# Side-chain substitutions in a nanobody against a minor capsid protein

The target, a minor capsid protein or possibly one domain of it: MIDKRLLTDNVSVTKVQKKNDFGDLTYSEPISVESVRFDREVTVSGVDNSKTKTKAGTLFVYPSISRVDVDDTWLEAVVNDGSRDYIIKSIQPNFLNGKLFSYEIGVI

The starting nanobody, numbered sequentially along its chain: EVQLVESGGGLVQPGRSLTLSCAASGFTFKNTVFGWYRQAPGKQRELVAAIINRYTNYADSVKGRFTISRDNAKNSIYLQMNSLRPEDTALYYCAAELPRTGDEYWGQGTQVTVSS

Structure prediction before any mutation:
């Protein structure tokens, strides 16, 4: 059982739709995702993240706690933590005894 | 209304193959974990395999021999069981879990007996 006191972050998730008639990306309405854990990476000074595209953090979602469904439509979605935008690049489900326990989501 | 109905069990000889089917109605497949579980007499029920979207999870004892799959158009989940062994003898259950709520649903089970 996860200690819910570790799930202190709230984020919004905005999914990428498709391009409009002018080639601009369109986005869904933001989804509020509460009671998550969001571990942000500390980047060493002097590294240009725009050139390296290094992982900026890991978002842990427990679907029954946040009451959300996570699927591949979350790939490339924008995560906002109230301060910054991040882009979802990976989604890994974690099973416990055949039950879906959490999603481990990598962001940049 | 949700429903899970297993079929395809039976008596088979060791080394042979068998396919179990589970008709699953009333579920949104992309948001549901489907699984096969088994229980042998005198033992606890154990995971065999689970699937959600493109992700699968197998018990170590069946890896490489069993394959879970699903067909969304037919609302069905399958378990292909190859190289069957006597220790695979059990009542096999289809199960569904809704991750968002934690709700679980179980079928009635289908018996698989692996014997000479």
């Amino acid at each position: 059982m996860i200690d819910k006191r570790l799930l202190t972050d709230n984020v919004s998730v905005t999914k990428v739709q498709k391009k409009n008639d002018f080639g601009d990306l369109t986005y869904s309405e933001p989804i509020s995702v509460e009671s998550v854990r969001f571990d942000r990476e500390v980047t060493v000074s002097g590294v240009d993240n725009s050139k390296t595209k290094t992982k900026a953090g890991t978002l842990f979602v427990y679907p029954s706690i946040s009451r959300v469904d996570v699927d591949d439509t979350w790939l490339e979605a924008v995560v906002n933590d109230g301060s910054r935008d991040y882009i979802i690049k990976s989604i890994q489900p974690n099973f416990l005894n055949g039950k879906l326990f959490s999603y481990e989501i990598g962001v940049i | 209304e949700v429903q899970l109905v297993e079929s395809g069990g039976g008596l088979v000889q060791p080394g042979r193959s068998l396919t179990l089917s589970c008709a699953a109605s009333g579920f949104t497949f992309k948001n549901t974990v489907f699984g096969w579980y088994r229980q042998a007499p005198g033992k606890q029920r154990e995971l065999v395999a689970a699937i959600i979207n493109r992700y699968t999870n197998y018990a170590d004892s069946v890896k490489g021999r069993f394959t879970i799959s699903r067909d969304n158009a037919k609302n069905s989940i399958y378990l292909q069981m190859n190289s069957l062994r006597p220790e695979d003898t059990a009542l096999y259950y289809c199960a569904a879990e809704l991750p968002r709520t934690g709700d679980e649903y179980w079928g009635q089970g289908t018996q698989v007996t692996v014997s000479s």

All structures and outcomes here are computational predictions, and none has been measured in an assay.

(1) From what the model says, I52M with N53F likely diminishes binding greatly relative to the parent, meaning the best design so far. In the binder's CDR2, I52 rests against target F95, while N53 only grazes target D71. The mutant cannot be placed reliably on the target, so its contacts do not reveal which substitution is responsible. The starting design remains the parent.

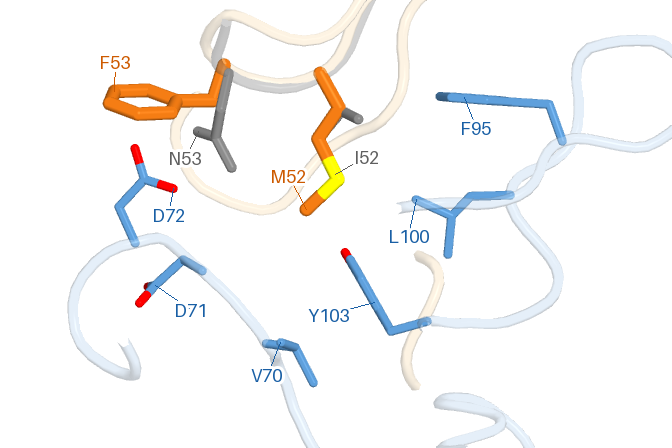
I52M and N53F near target D71, F95 and L100, with old side chains in gray, new ones in orange and target residues in blue. These views use one predicted model apiece and draw its polar contacts as dashes; the text counts only contacts that most of the models share.

(2) The substitutions are N53D and N57Y, and the predicted hold on the target is looser. Binder D53 remains peripheral, beside target V70 and D71, and Y57 lies against target F95 as the asparagine does. Elsewhere, binder V33 takes over from I52 against target F95, and binder E97 gains a salt bridge to target K99, but framework residues Y37 and L47 lose target N97. The new contacts apparently fail to repay the losses, and the parent stays.

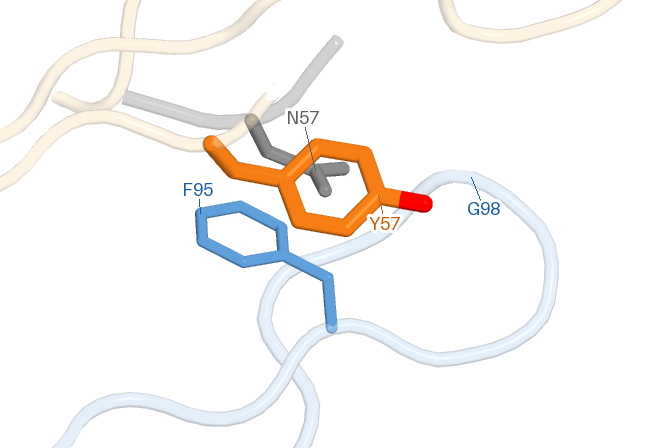
N57Y beside target F95 and G98.

(3) The R100E mutant is predicted to bind far less strongly. In the parent's CDR3, R100 lies along target R67, V68 and D69, whereas glutamate yields no dependable complex. A carboxylate may be repelled by target D69, and the shorter side chain may cover less of this loop. Arginine is retained.

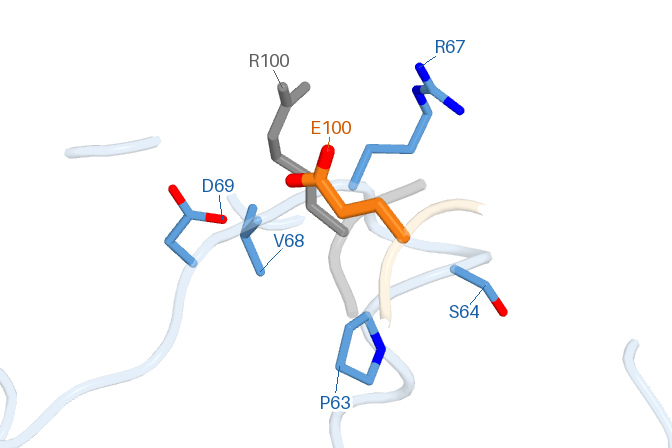
R100E beside target R67, V68 and D69.

(4) According to the model, A50Y with E104Y likely weakens binding severely. Binder A50 fits against target G98, and binder E104 forms a salt bridge with target K99. The mutant's binding mode is uncertain. Crowding at position 50 and loss of the charge pair are both plausible causes, and neither substitution is kept.

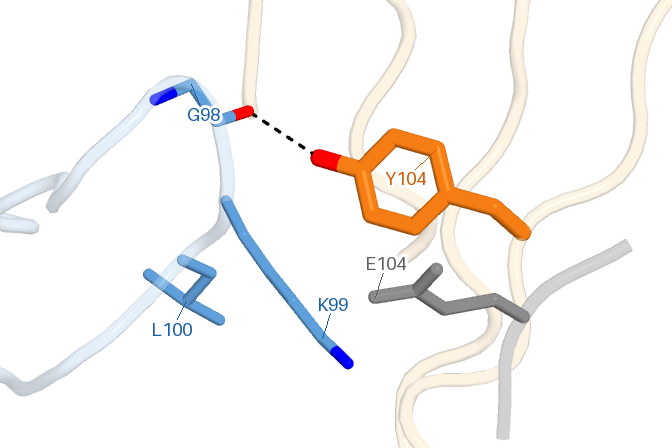
E104Y beside target G98, K99 and L100.

(5) With I52L and Y55I, the computed hold is much looser. In the parent, I52 meets target F95, while Y55 rests on target P93 and hydrogen-bonds to the backbone of target I91. An isoleucine side chain cannot supply that bond, and leucine changes the branching at position 52. With no trustworthy placement of the mutant, either explanation is conjecture. The parent stands.

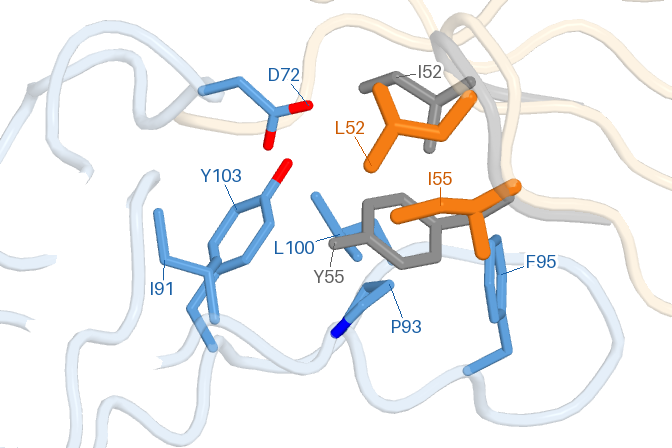
Y55I and I52L, laid onto the parent's pose, near target I91, P93 and F95.

(6) The R54H mutant is expected to bind far less strongly. Binder R54, in CDR2, forms a salt bridge with target D72, and replacing it is enough to leave the complex poorly defined. Histidine is shorter and mostly uncharged at neutral pH, so this acidic site probably calls for a long, positive partner. R54 stays.

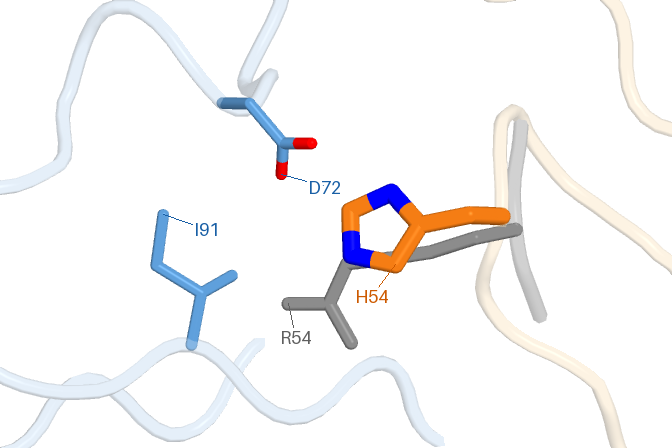
R54H beside target D72 and I91.

(7) The model suggests that R100S sharply diminishes binding. Serine still touches target R67 and V68, and it hydrogen-bonds to target D69. Farther away, however, binder K30 loses its salt bridge to target D71 and binder Y37 its bond to the backbone of target N97, while binder I52 gains contact with target P93. The long arginine may help seat the whole nanobody in a way that a local hydrogen bond cannot. The mutant is set aside.

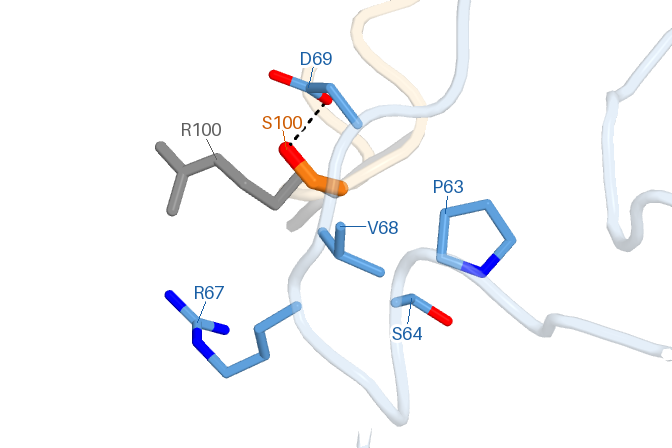
R100S beside target R67, V68 and D69.

(8) The substitutions are Y55L and R100K, and the predicted hold is far looser. Leucine lacks the hydroxyl with which binder Y55 can bond to the backbone of target I91. Lysine preserves the charge near target D69, but not arginine's flat guanidinium group. No convincing complex emerges, and the pair does not show whether lysine alone would be tolerated. Both are dropped.

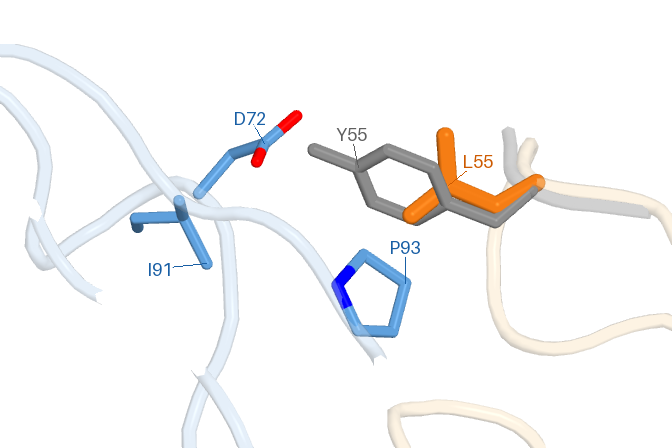
Y55L, laid onto the parent's pose, near target D72, I91 and P93.

(9) From what the model says, E97F likely enhances binding. In the parent's CDR3, E97 lies against target K99 and hydrogen-bonds to the backbone of target L100. Phenylalanine gives up the bond and keeps the packing. Lysine has a long hydrocarbon stem as well as a charge, and a ring may suit that surface better, especially since binder E104 already pairs with the charge. The E97F mutant becomes the parent.

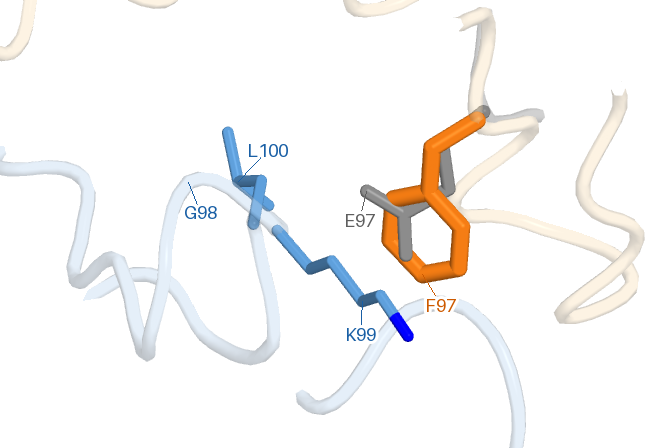
E97F beside target G98, K99 and L100.

(10) With N57L and E104R, the modelled hold is much looser. In the parent, N57 touches target F95, and E104 both lies against target K99 and forms a salt bridge with it. Arginine would turn that attraction into repulsion, but the mutant has no reliable bound structure, and the leucine may share the blame. Neither is carried forward.

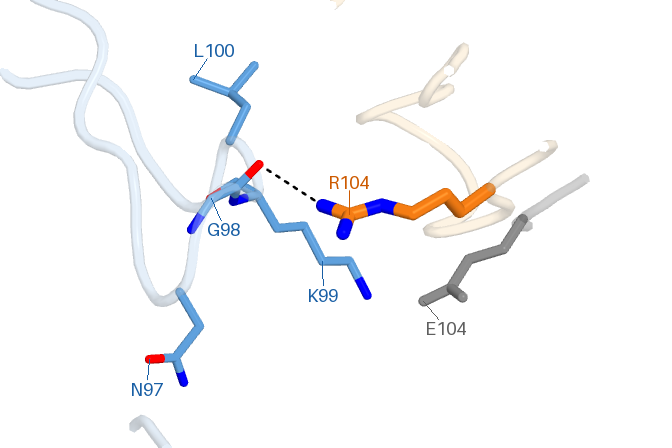
E104R near target N97, G98, K99 and L100.

(11) The mutant carrying N31Y and G102N is predicted to bind more strongly. In CDR1, binder N31 contacts only target D69, whereas tyrosine extends across target D69 and D71 and hydrogen-bonds to the latter. In CDR3, binder G102 scarcely reaches target S64, whereas asparagine hydrogen-bonds to it. Both substitutions appear to engage underused polar groups, and their shares of the gain cannot be separated. Both join F97 in the new parent.

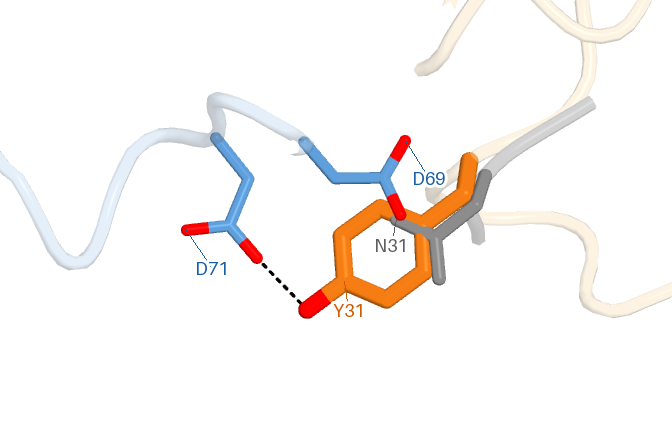
N31Y beside target D69 and D71.

(12) By the model's account, V33W with R54Y likely diminishes binding greatly. Binder V33 makes only glancing contacts, while tryptophan presses against target F95, K99 and L100. Yet Y54 finds no stable partner to replace the salt bridge with target D72, binder Y37 and L47 lose target N97, and binder A50 loses target G98. The bulky indole may push this target loop away, compounding the loss of charge. The parent is unchanged.

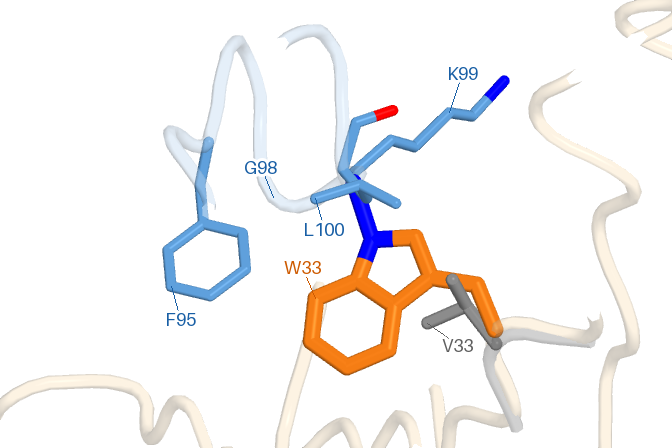
V33W among target F95, G98, K99 and L100.

(13) The substitutions are Y31N and F97E, and the predicted hold is far looser. Both restore starting residues, leaving only G102N in place. Binder N31 keeps target D69 but loses target D71, and E97 regains its bond to the backbone of target L100. The result supports the value of the two aromatic residues taken together, since binder N102 does not sustain the gain without them. Y31 and F97 are kept.

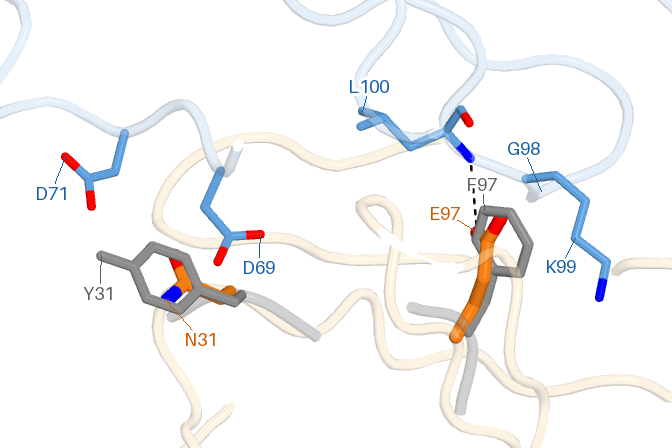
Y31N and F97E with target D69, D71, K99 and L100.

(14) The mutant carrying Y31F and R100L is expected to bind less strongly. Phenylalanine still covers target D69 and D71 but has no hydroxyl to bond with D71. In this parent, R100 forms a salt bridge with target D69 while lying close to the like charge of target R67. Leucine preserves the packing and adds a backbone hydrogen bond with target R67, but forfeits the bridge. The lost polar interactions seem to outweigh any relief from repulsion, and the parent stays.

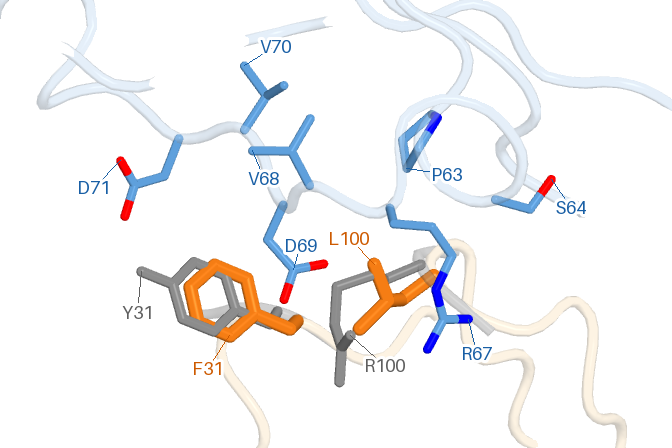
R100L and Y31F along target R67, V68, D69 and D71.

(15) The model indicates that A50V with T101I likely diminishes binding. Valine keeps alanine's contact with target G98 and also reaches target F95, while isoleucine, like threonine, only brushes target R67. Elsewhere, binder Y31 loses its hydrogen bond to target D71. A small shift in seating may be the cause, though it cannot be assigned to either substitution. Neither is adopted.

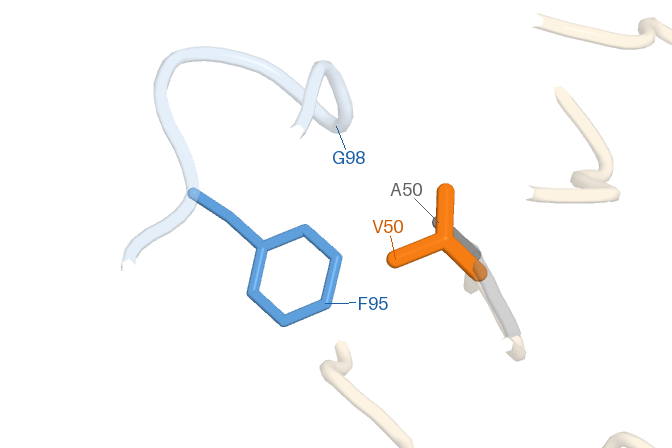
A50V beside target F95 and G98.

(16) With T101H, the computed hold is much looser. Histidine hydrogen-bonds to target R67, which threonine hardly reaches, but the bond from binder Y31 to target D71 again disappears. Both mutants with a larger residue at position 101 share this loss, so bulk here may disturb CDR1 indirectly. The contacts do not fully explain the size of the drop. T101 is retained.

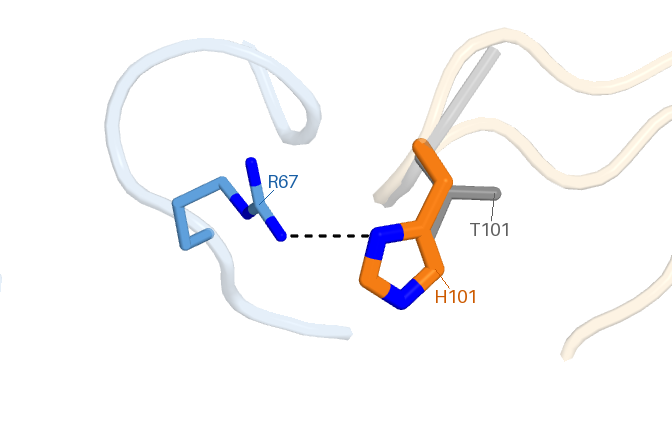
T101H beside target R67.

(17) The Y55L mutant is predicted to bind far less strongly. Leucine still rests on target P93, but the hydrogen bond to the backbone of target I91 is gone. With no accompanying substitution, the loss belongs to position 55. Hydrophobic contact alone seems insufficient, although the roles of tyrosine's ring and hydroxyl are not separated. Y55 stays.

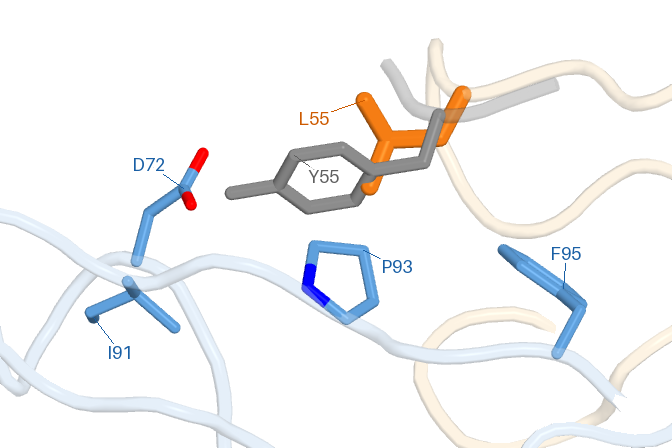
Y55L near target I91, P93 and F95.

(18) From what the model says, A50S with Y55V likely diminishes binding greatly. Serine stays against target G98 and adds a hydrogen bond to its backbone. Valine touches target P93 and F95 but loses the bond to target I91. The preceding mutant makes removal of the tyrosine the likelier cause, while serine alone remains untested. The parent is kept.

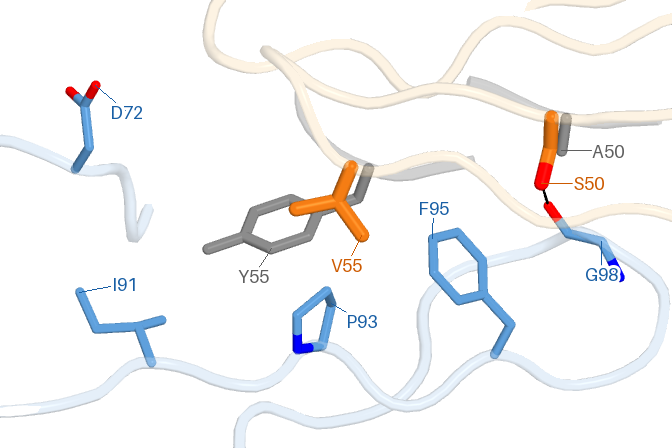
Y55V and A50S near target I91, P93, F95 and G98.

The best design overall is mutant 11, which carries N31Y, E97F and G102N. Its interface is modelled with confidence, and it is predicted to bind more strongly than the starting nanobody.

Its sequence: EVQLVESGGGLVQPGRSLTLSCAASGFTFKYTVFGWYRQAPGKQRELVAAIINRYTNYADSVKGRFTISRDNAKNSIYLQMNSLRPEDTALYYCAAFLPRTNDEYWGQGTQVTVSS

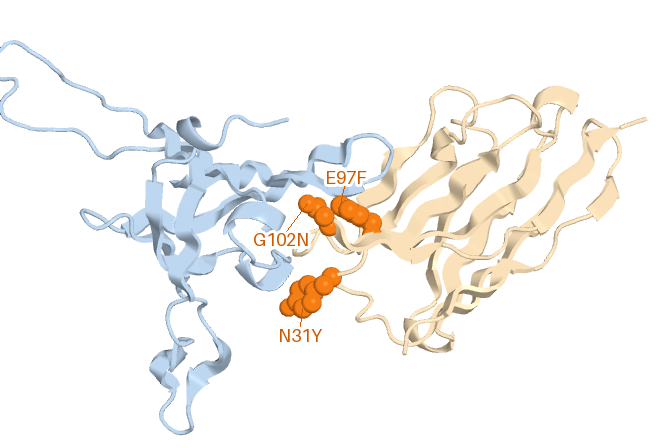
The whole final complex, with the target in pale blue, the binder in pale orange and the side chains introduced by N31Y, E97F and G102N as orange spheres.

Along the target's acidic stretch, the predictions favor long positive side chains and hydrogen-bond donors. Binder R100 pairs with target D69, K30 with target D71 and R54 with target D72. Tyrosine at binder position 31, spanning target D69 and D71, is favored in combination with asparagine at 102, which bonds to target S64.

Along the target segment from I91 to L100, they favor aromatic packing supported by well-placed polar groups. Binder Y55 covers target P93 and bonds to the backbone of I91, while binder F97 and E104 offer target K99 a ring and an opposite charge. A small residue at binder position 50 appears to suit target G98, and framework Y37 and L47 hold the neighboring target N97. Binder I52 and N57 meet target F95, and binder P99 meets target P63, S64 and L100. Of these positions, only 55 and 97 are tested singly.

The predictions argue against replacing binder R54, Y55 or R100 with the residues tried, and against enlarging T101. On the weaker evidence of paired substitutions, they also disfavor bulk at binder positions 33 and 50 and loss of the negative charge at 104. A new local contact is generally not favored when it comes at the expense of established bonds to target D71, I91 or N97.